Side-chain edits in a minibinder against a family 2 glycosyl transferase

The binder covers a mostly helical surface of a family 2 glycosyl transferase from Bacteroidota, where charged side chains lie among aromatic, aliphatic and small polar ones. All structures and changes in binding described here are predicted by computation, and none is measured.

Target sequence: MNCTEPFVSIIIPTYKDWQRLSLCLEALSKQTFPAENFEVIVVNNDPDDVVPTFISLPETWQIVSERKSGSYAARNRGLLLAKGEILGFTDSDCLPDKDWIYNAVSIFEERKCDRIAGDIQIFYEDDKRPTNAELYEKVFAFKQAETVNSIGACVTGNMFSKRYVFDKAGPFNEALFSGGDYEWAKRASESGFNIEYSEGVKIFHPARKTMQELAKKAKRVGGGTAHMLNGNKMAAIKDYLKTFEPASYTFHMLRCYGKELSIYQKAKVLLLRLYIRHTMNLEKLKVVFGKPANRT

Starting binder, 80 residues: MRRRDFEDIEEVLDFLEDNPDLSISEMEDVLRDFARRMGDLGNFRLYRSGKKMLFLLEVAREPGVPSDLIPFFLRRRYRR

In silico complex, binder last:
Amino acid sequence: MNCTEPFVSIIIPTYKDWQRLSLCLEALSKQTFPAENFEVIVVNNDPDDVVPTFISLPETWQIVSERKSGSYAARNRGLLLAKGEILGFTDSDCLPDKDWIYNAVSIFEERKCDRIAGDIQIFYEDDKRPTNAELYEKVFAFKQAETVNSIGACVTGNMFSKRYVFDKAGPFNEALFSGGDYEWAKRASESGFNIEYSEGVKIFHPARKTMQELAKKAKRVGGGTAHMLNGNKMAAIKDYLKTFEPASYTFHMLRCYGKELSIYQKAKVLLLRLYIRHTMNLEKLKVVFGKPANRT
Amino acid sequence: MRRRDFEDIEEVLDFLEDNPDLSISEMEDVLRDFARRMGDLGNFRLYRSGKKMLFLLEVAREPGVPSDLIPFFLRRRYRR
């Protein structure tokens, strides 16, 4: 019993992203963990998007479809099919490190933990010439050490869980299109299950390359959060004015994740941070004052 | 009805949990006001509790934790 590696199921939702998924699957084919001890379940959230011929899978891996809209519906479909006592989650645009599964399994065997949050490392399109947007993402995007160690939550872009956590806490809430990772984390925590962060459980995620991409995300977030103000125009104005207050979090993140940036690059990231906060809060203000929310 | 003269951090956390419509900035204002009042009254234990919650709120803000879920995570880490 103790000399048999546990079986692991890797669940990956995908939506109109076959090219990047093929790179993710290639990284999974090169895992150091024994191939007979894990499976990959890809859940295509658009059944009309036919699997391209350049996608080739081992017999033990599968691609299935989920018509119900939303990445959590897709992940739940994968959960129903998963055979592993350990469940791993990543996204179609991520590249797991070669020791990703091995290191997660090792932590479960060495420690009494129920869930593992892994490191999400941002990579550039061209390491020699990163854009300002890519540098910004290197400092701020997906810093799981911060969220796990400080508030005990993580995203499904890099998470492993014992099956019994899902057995007790239940599946993802399919009615949610955002925030479902944190909603499930709340239920898992309420059920008494702990989470540990591990730098060695690593995946790579592409940075947004352009200022337009960053601004688009900021507008989506600003518009989406405007509804939490329930039409309170004064709260929206107050939030907008807070754009210009110093943020200790910004300097903390630069200190921790900006070490390799030149002083000039750090200054650019600070200015970009102000721009992104301004874009987000201005959009929130506009939506509270009657603009339709940008959901794209 | 919004209560602003809380006597303990637990009452602040109860207020935040009972008012899921509060923005993150409004939660911050509640915590800052509590910490300021406790400092003015010389209750440095509660002053530090309020400041700790402000730090944790800042950590939750950046990754986009939904505002209605933040009080749950604050309470779990406060009692740690």

Each round edits the baseline, meaning the best binder so far, and is compared with it.

Round 1 tests E62D+F72L, and of the two designs, the better predicted binder is the baseline. There, E62 in binder helix 3 lies against target Y249 and forms a salt bridge with target R273, while F72 in helix 4 rests on target K186, S189 and E190. The variant cannot be placed reliably on the target. Aspartate may fall short of the arginine, and leucine may cover less surface than the ring, but the effects are not separated.

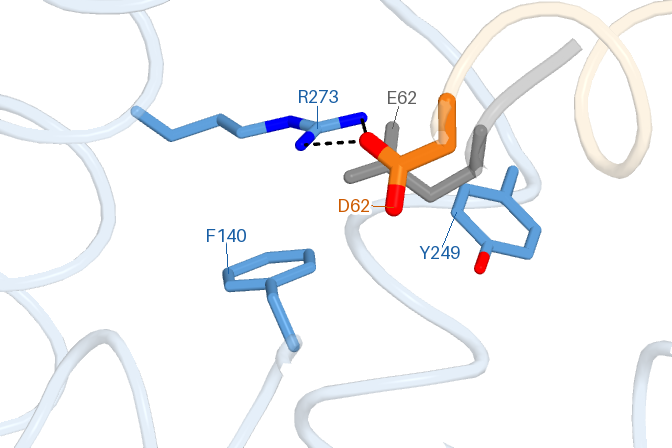
E62D, with the old side chain in gray, the new one in orange and target F140, Y249 and R273 in blue. These views use one predicted model apiece and draw its polar contacts as dashes; the text counts only contacts that most of the models share.

In round 2, D21W+L56K is predicted to be a strongly affinity-reducing change. Binder D21, in a loop, has no persistent target contact, whereas L56 in helix 3 touches target S150. No dependable complex emerges for the variant. A lysine at 56 could be costly to strip of water, although the tryptophan may also contribute.

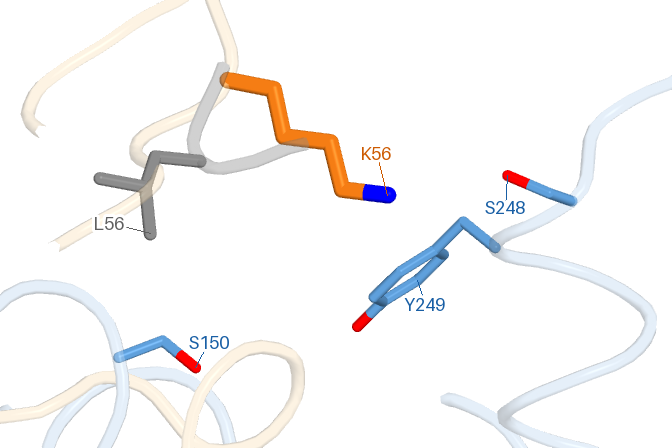
L56K laid onto the baseline pose, with target S150, S248 and Y249.

Round 3 makes the edits E26I+E62D, and the outcome for modelled binding is a large decline. E26 in binder helix 2 has no regular partner on the target, and the variant's placement is uncertain. Both variants containing E62D fare worse, which suggests that glutamate's reach matters at 62, though neither tests that edit alone.

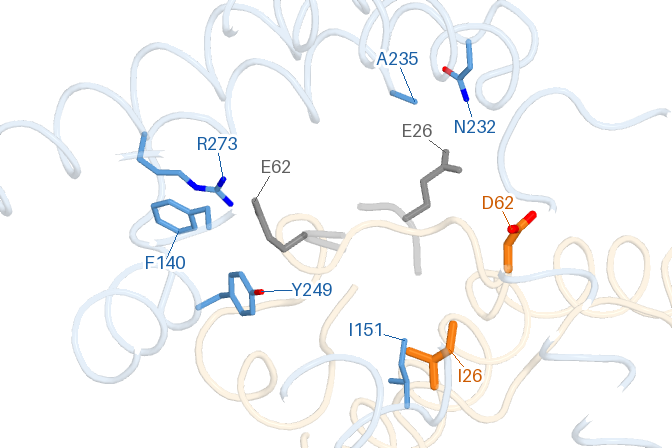
E62D and E26I laid onto the baseline pose, with target F140, I151, N232, A235, Y249 and R273.

In round 4, it would seem that E58M+L69E leaves predicted affinity far lower. Binder E58 only grazes target Y249, but L69 in helix 4 sits against target Y182 and E183. Without a reliable pose the cause must be inferred: a carboxylate at 69 would replace a hydrophobic contact and bring negative charge close to target E183. A cost from E58M cannot be excluded.

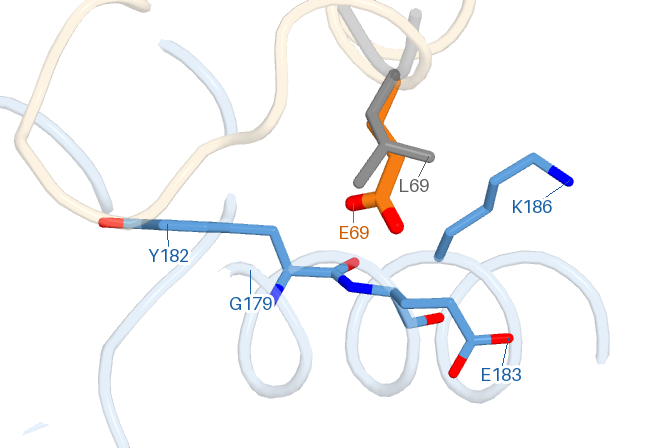
L69E laid onto the baseline pose, with target G179, Y182, E183 and K186.

Round 5 compares E28Q+L56V with the baseline, and the baseline is expected to bind far better. Binder E28 forms a salt bridge with target K242, which neutral glutamine cannot reproduce, and valine shortens the side chain that meets target S150. The variant has no well-defined position on the target, so this round cannot apportion the loss.

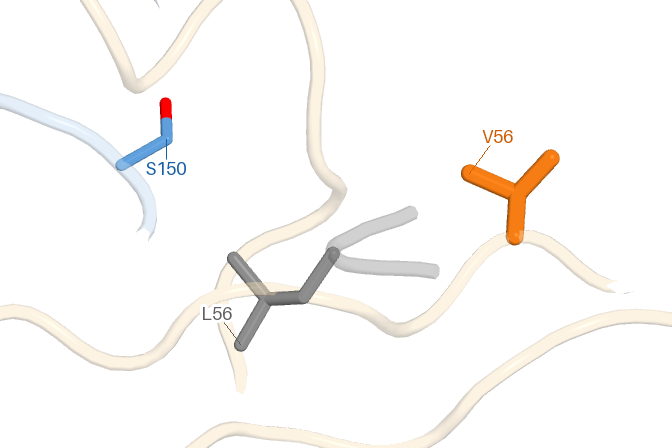
L56V laid onto the baseline pose, with target S150.

In round 6, S25D+A60M is computed to be an affinity-enhancing change. Binder residue 25 gives up a hydrogen bond to target D239 and, as aspartate, lies against target V221. At binder position 60, alanine scarcely reaches target I151, whereas methionine packs against it. A longer nonpolar side chain plausibly suits this isoleucine, but neither edit can be credited alone. Elsewhere, binder E62, P63 and R77 lose their packing with target Y249, T147 and I151, respectively. Both edits enter the baseline.

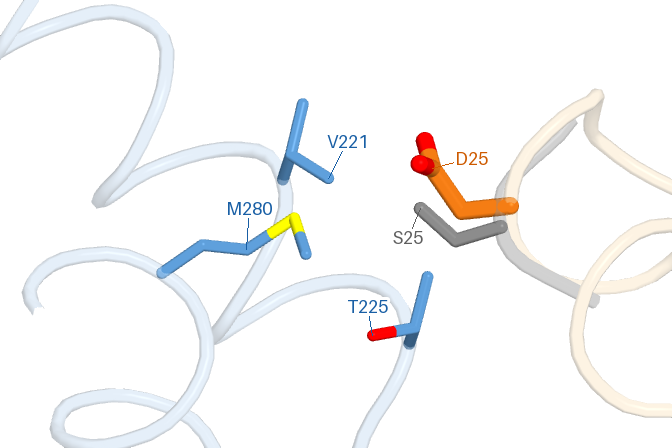
S25D, with the old binder laid onto the new pose beside target V221, T225 and M280.

Round 7 introduces E26L, and the predicted outcome is a steep decline in binding. In the current baseline, binder E26 hydrogen-bonds to target H227 and leans on target M228, contacts it lacks in the starting design. The variant yields no trustworthy pose. Leucine cannot make that hydrogen bond, so this single edit suggests a need for the polar end of glutamate.

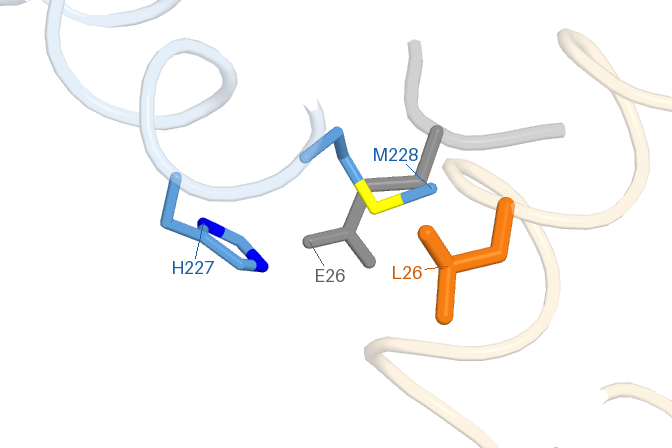
E26L laid onto the baseline pose, with target H227 and M228.

In round 8, R61L+F72D appears to leave computed affinity much lower. Binder R61 lies near the similarly charged target R277, so removing its charge might ease repulsion. Aspartate at 72, however, takes away the ring that covers target K186 and E190 and could be repelled by the latter. This is a plausible source of the loss, but the edits are paired and the variant's binding mode is unresolved.

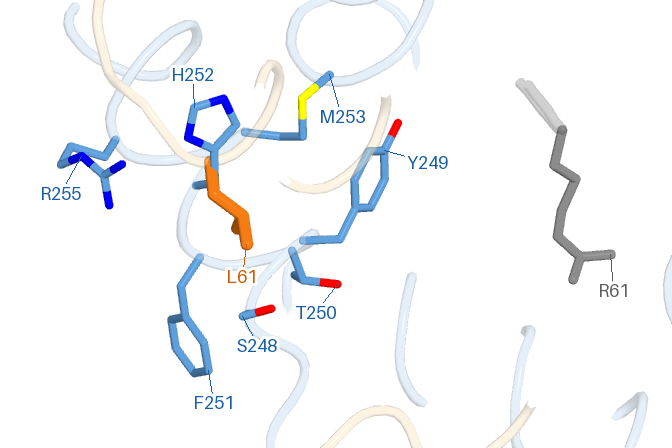
R61L laid onto the baseline pose, with target residues including S248, Y249, H252 and R255.

Round 9 sets V65A against the baseline, and the better predicted binder is the baseline. Both valine and alanine at this binder loop position touch target Y182, and binder E62 regains its contact with target Y249. Alanine presumably buries less of the tyrosine ring, so a contact can persist while contributing less.

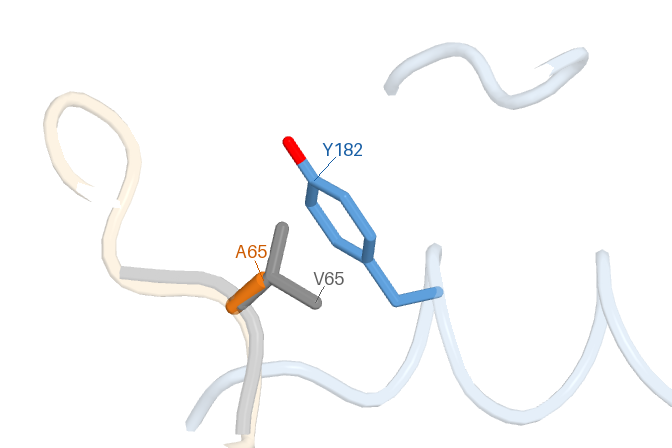
V65A, with the old binder laid onto the new pose beside target Y182.

In round 10, D25R+E58D is modelled as an affinity-reducing change. Binder residue 25 leaves target V221 for target K238 and D239, gaining a salt bridge with D239 but approaching the positive charges of target K238 and K242. At binder position 58, aspartate still touches target Y249 but loses the salt bridges that glutamate makes with target R273 and R277. The pose also shifts. Repulsion and lost reach may together outweigh the new ion pair.

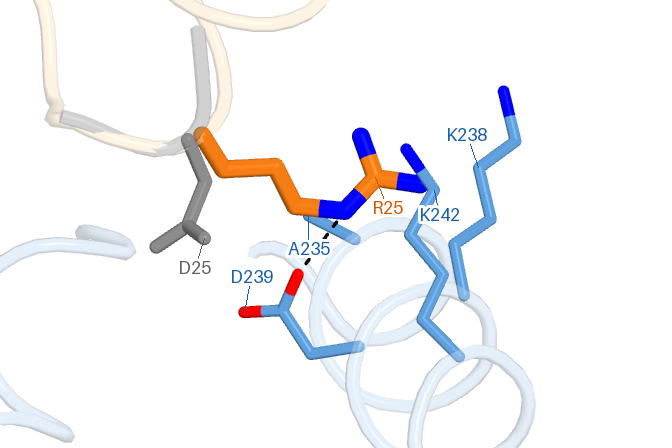
D25R, with the old binder laid onto the new pose beside target A235, K238, D239 and K242.

Round 11 applies R32L+V59T, and the expected result is a decline in binding. Binder R32 lies along target K242, while leucine there finds no lasting contact. Binder V59 nestles against target E146, T147 and Y249. Threonine keeps only Y249 of these, and also touches and hydrogen-bonds to target S150. The new bond apparently does not repay the packing lost at the two positions.

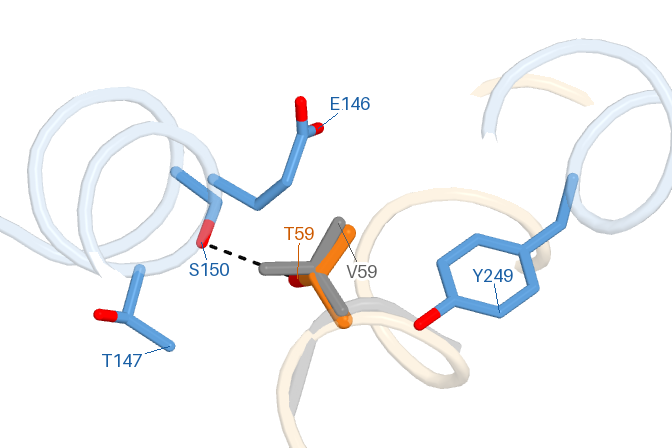
V59T with target E146, T147, S150 and Y249.

In round 12, it would seem that R32W+F72W leaves predicted affinity higher. Where arginine meets only target K242, binder W32 spreads over target K238, D239, K242 and E245 and hydrogen-bonds to E245. An indole can cover the aliphatic stems of charged residues while donating a hydrogen bond, which may explain its fit. Binder W72 keeps the phenylalanine's partners, target K186 and E190. Binder R3 gains a salt bridge with target D239, though binder R3 and R36 now approach the like charges of target K284 and K238, respectively. The contacts change more at 32, but neither tryptophan is tested alone. Both are carried forward.

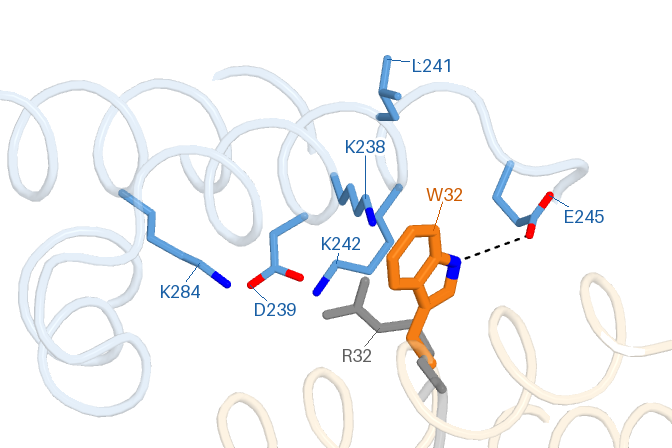
R32W with target K238, D239, L241, K242, E245 and K284.

Round 13 tests L56V, and of the two designs, the variant is predicted to bind better. Valine keeps the contact with target S150, and binder V59 now reaches that serine too, while binder K51 loses a salt bridge with target E245. The smaller side chain may let helix 3 settle more closely. This points to E28Q as the likelier liability in round 5, although the baseline has since changed. L56V is retained.

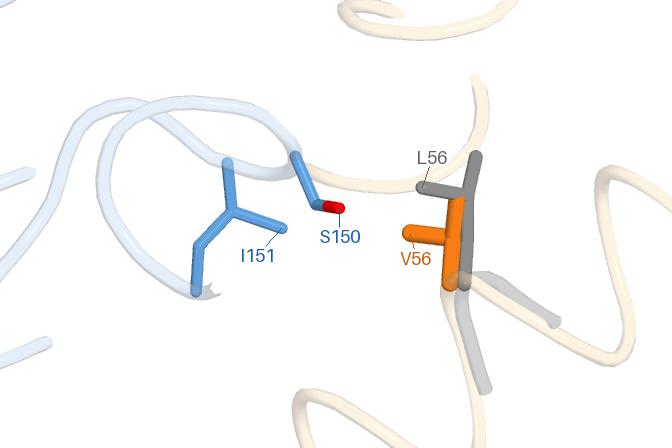
L56V with target S150 and I151.

In round 14, V65M+P66F is computed to be a strongly affinity-reducing change. Binder V65 and P66 both rest on target Y182, with the proline also meeting target G179, and the variant cannot be positioned with any certainty. The larger side chains may crowd this site, or losing proline may loosen the loop before helix 4.

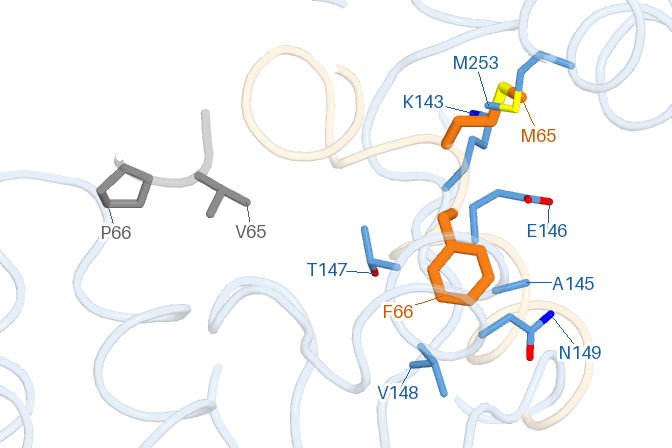
P66F and V65M laid onto the baseline pose, with target residues including K143, E146, T147 and M253.

The best design overall is that of round 13, which carries S25D+R32W+L56V+A60M+F72W. It is predicted to bind far better than the starting binder, and its interface is modelled with confidence.

Final binder: MRRRDFEDIEEVLDFLEDNPDLSIDEMEDVLWDFARRMGDLGNFRLYRSGKKMLFVLEVMREPGVPSDLIPWFLRRRYRR

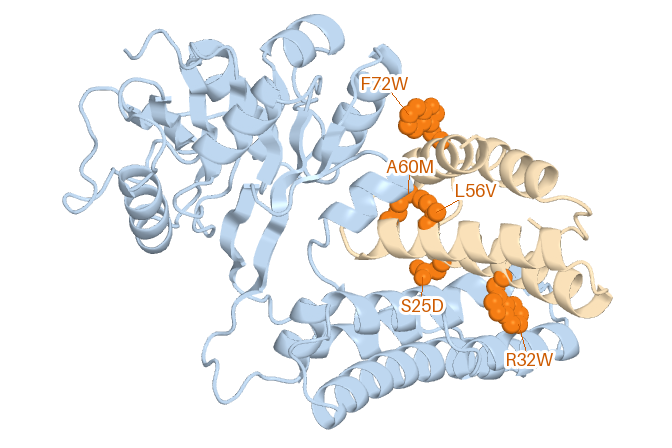
The final complex, with the target in pale blue, the binder in pale orange and side chains that differ from the start as orange spheres.

Against this target, the predictions favor nonpolar side chains of well-matched size. In binder helix 3, these are valines at 56 and 59 beside target S150, M60 on target I151, and F55 against target S248, Y249 and H252. Binder P63, V65, P66, L69 and F73 gather around target Y182. Large aromatics appear to suit binder positions 32 and 72, where they cover the target's lysine and glutamate side chains.

The predictions also favor glutamates at binder positions 26, 28, 58 and 62. In the final complex, the first lies against target T225 and M228, and the others pair with target R277, R273 and R208, respectively. Single edits argue against leucine at 26 and alanine at 65. Paired edits suggest, less firmly, avoiding shorter or neutral replacements for those glutamates, charge at 56, 69 or 72, arginine at 25, threonine at 59, and added bulk at 65 and 66.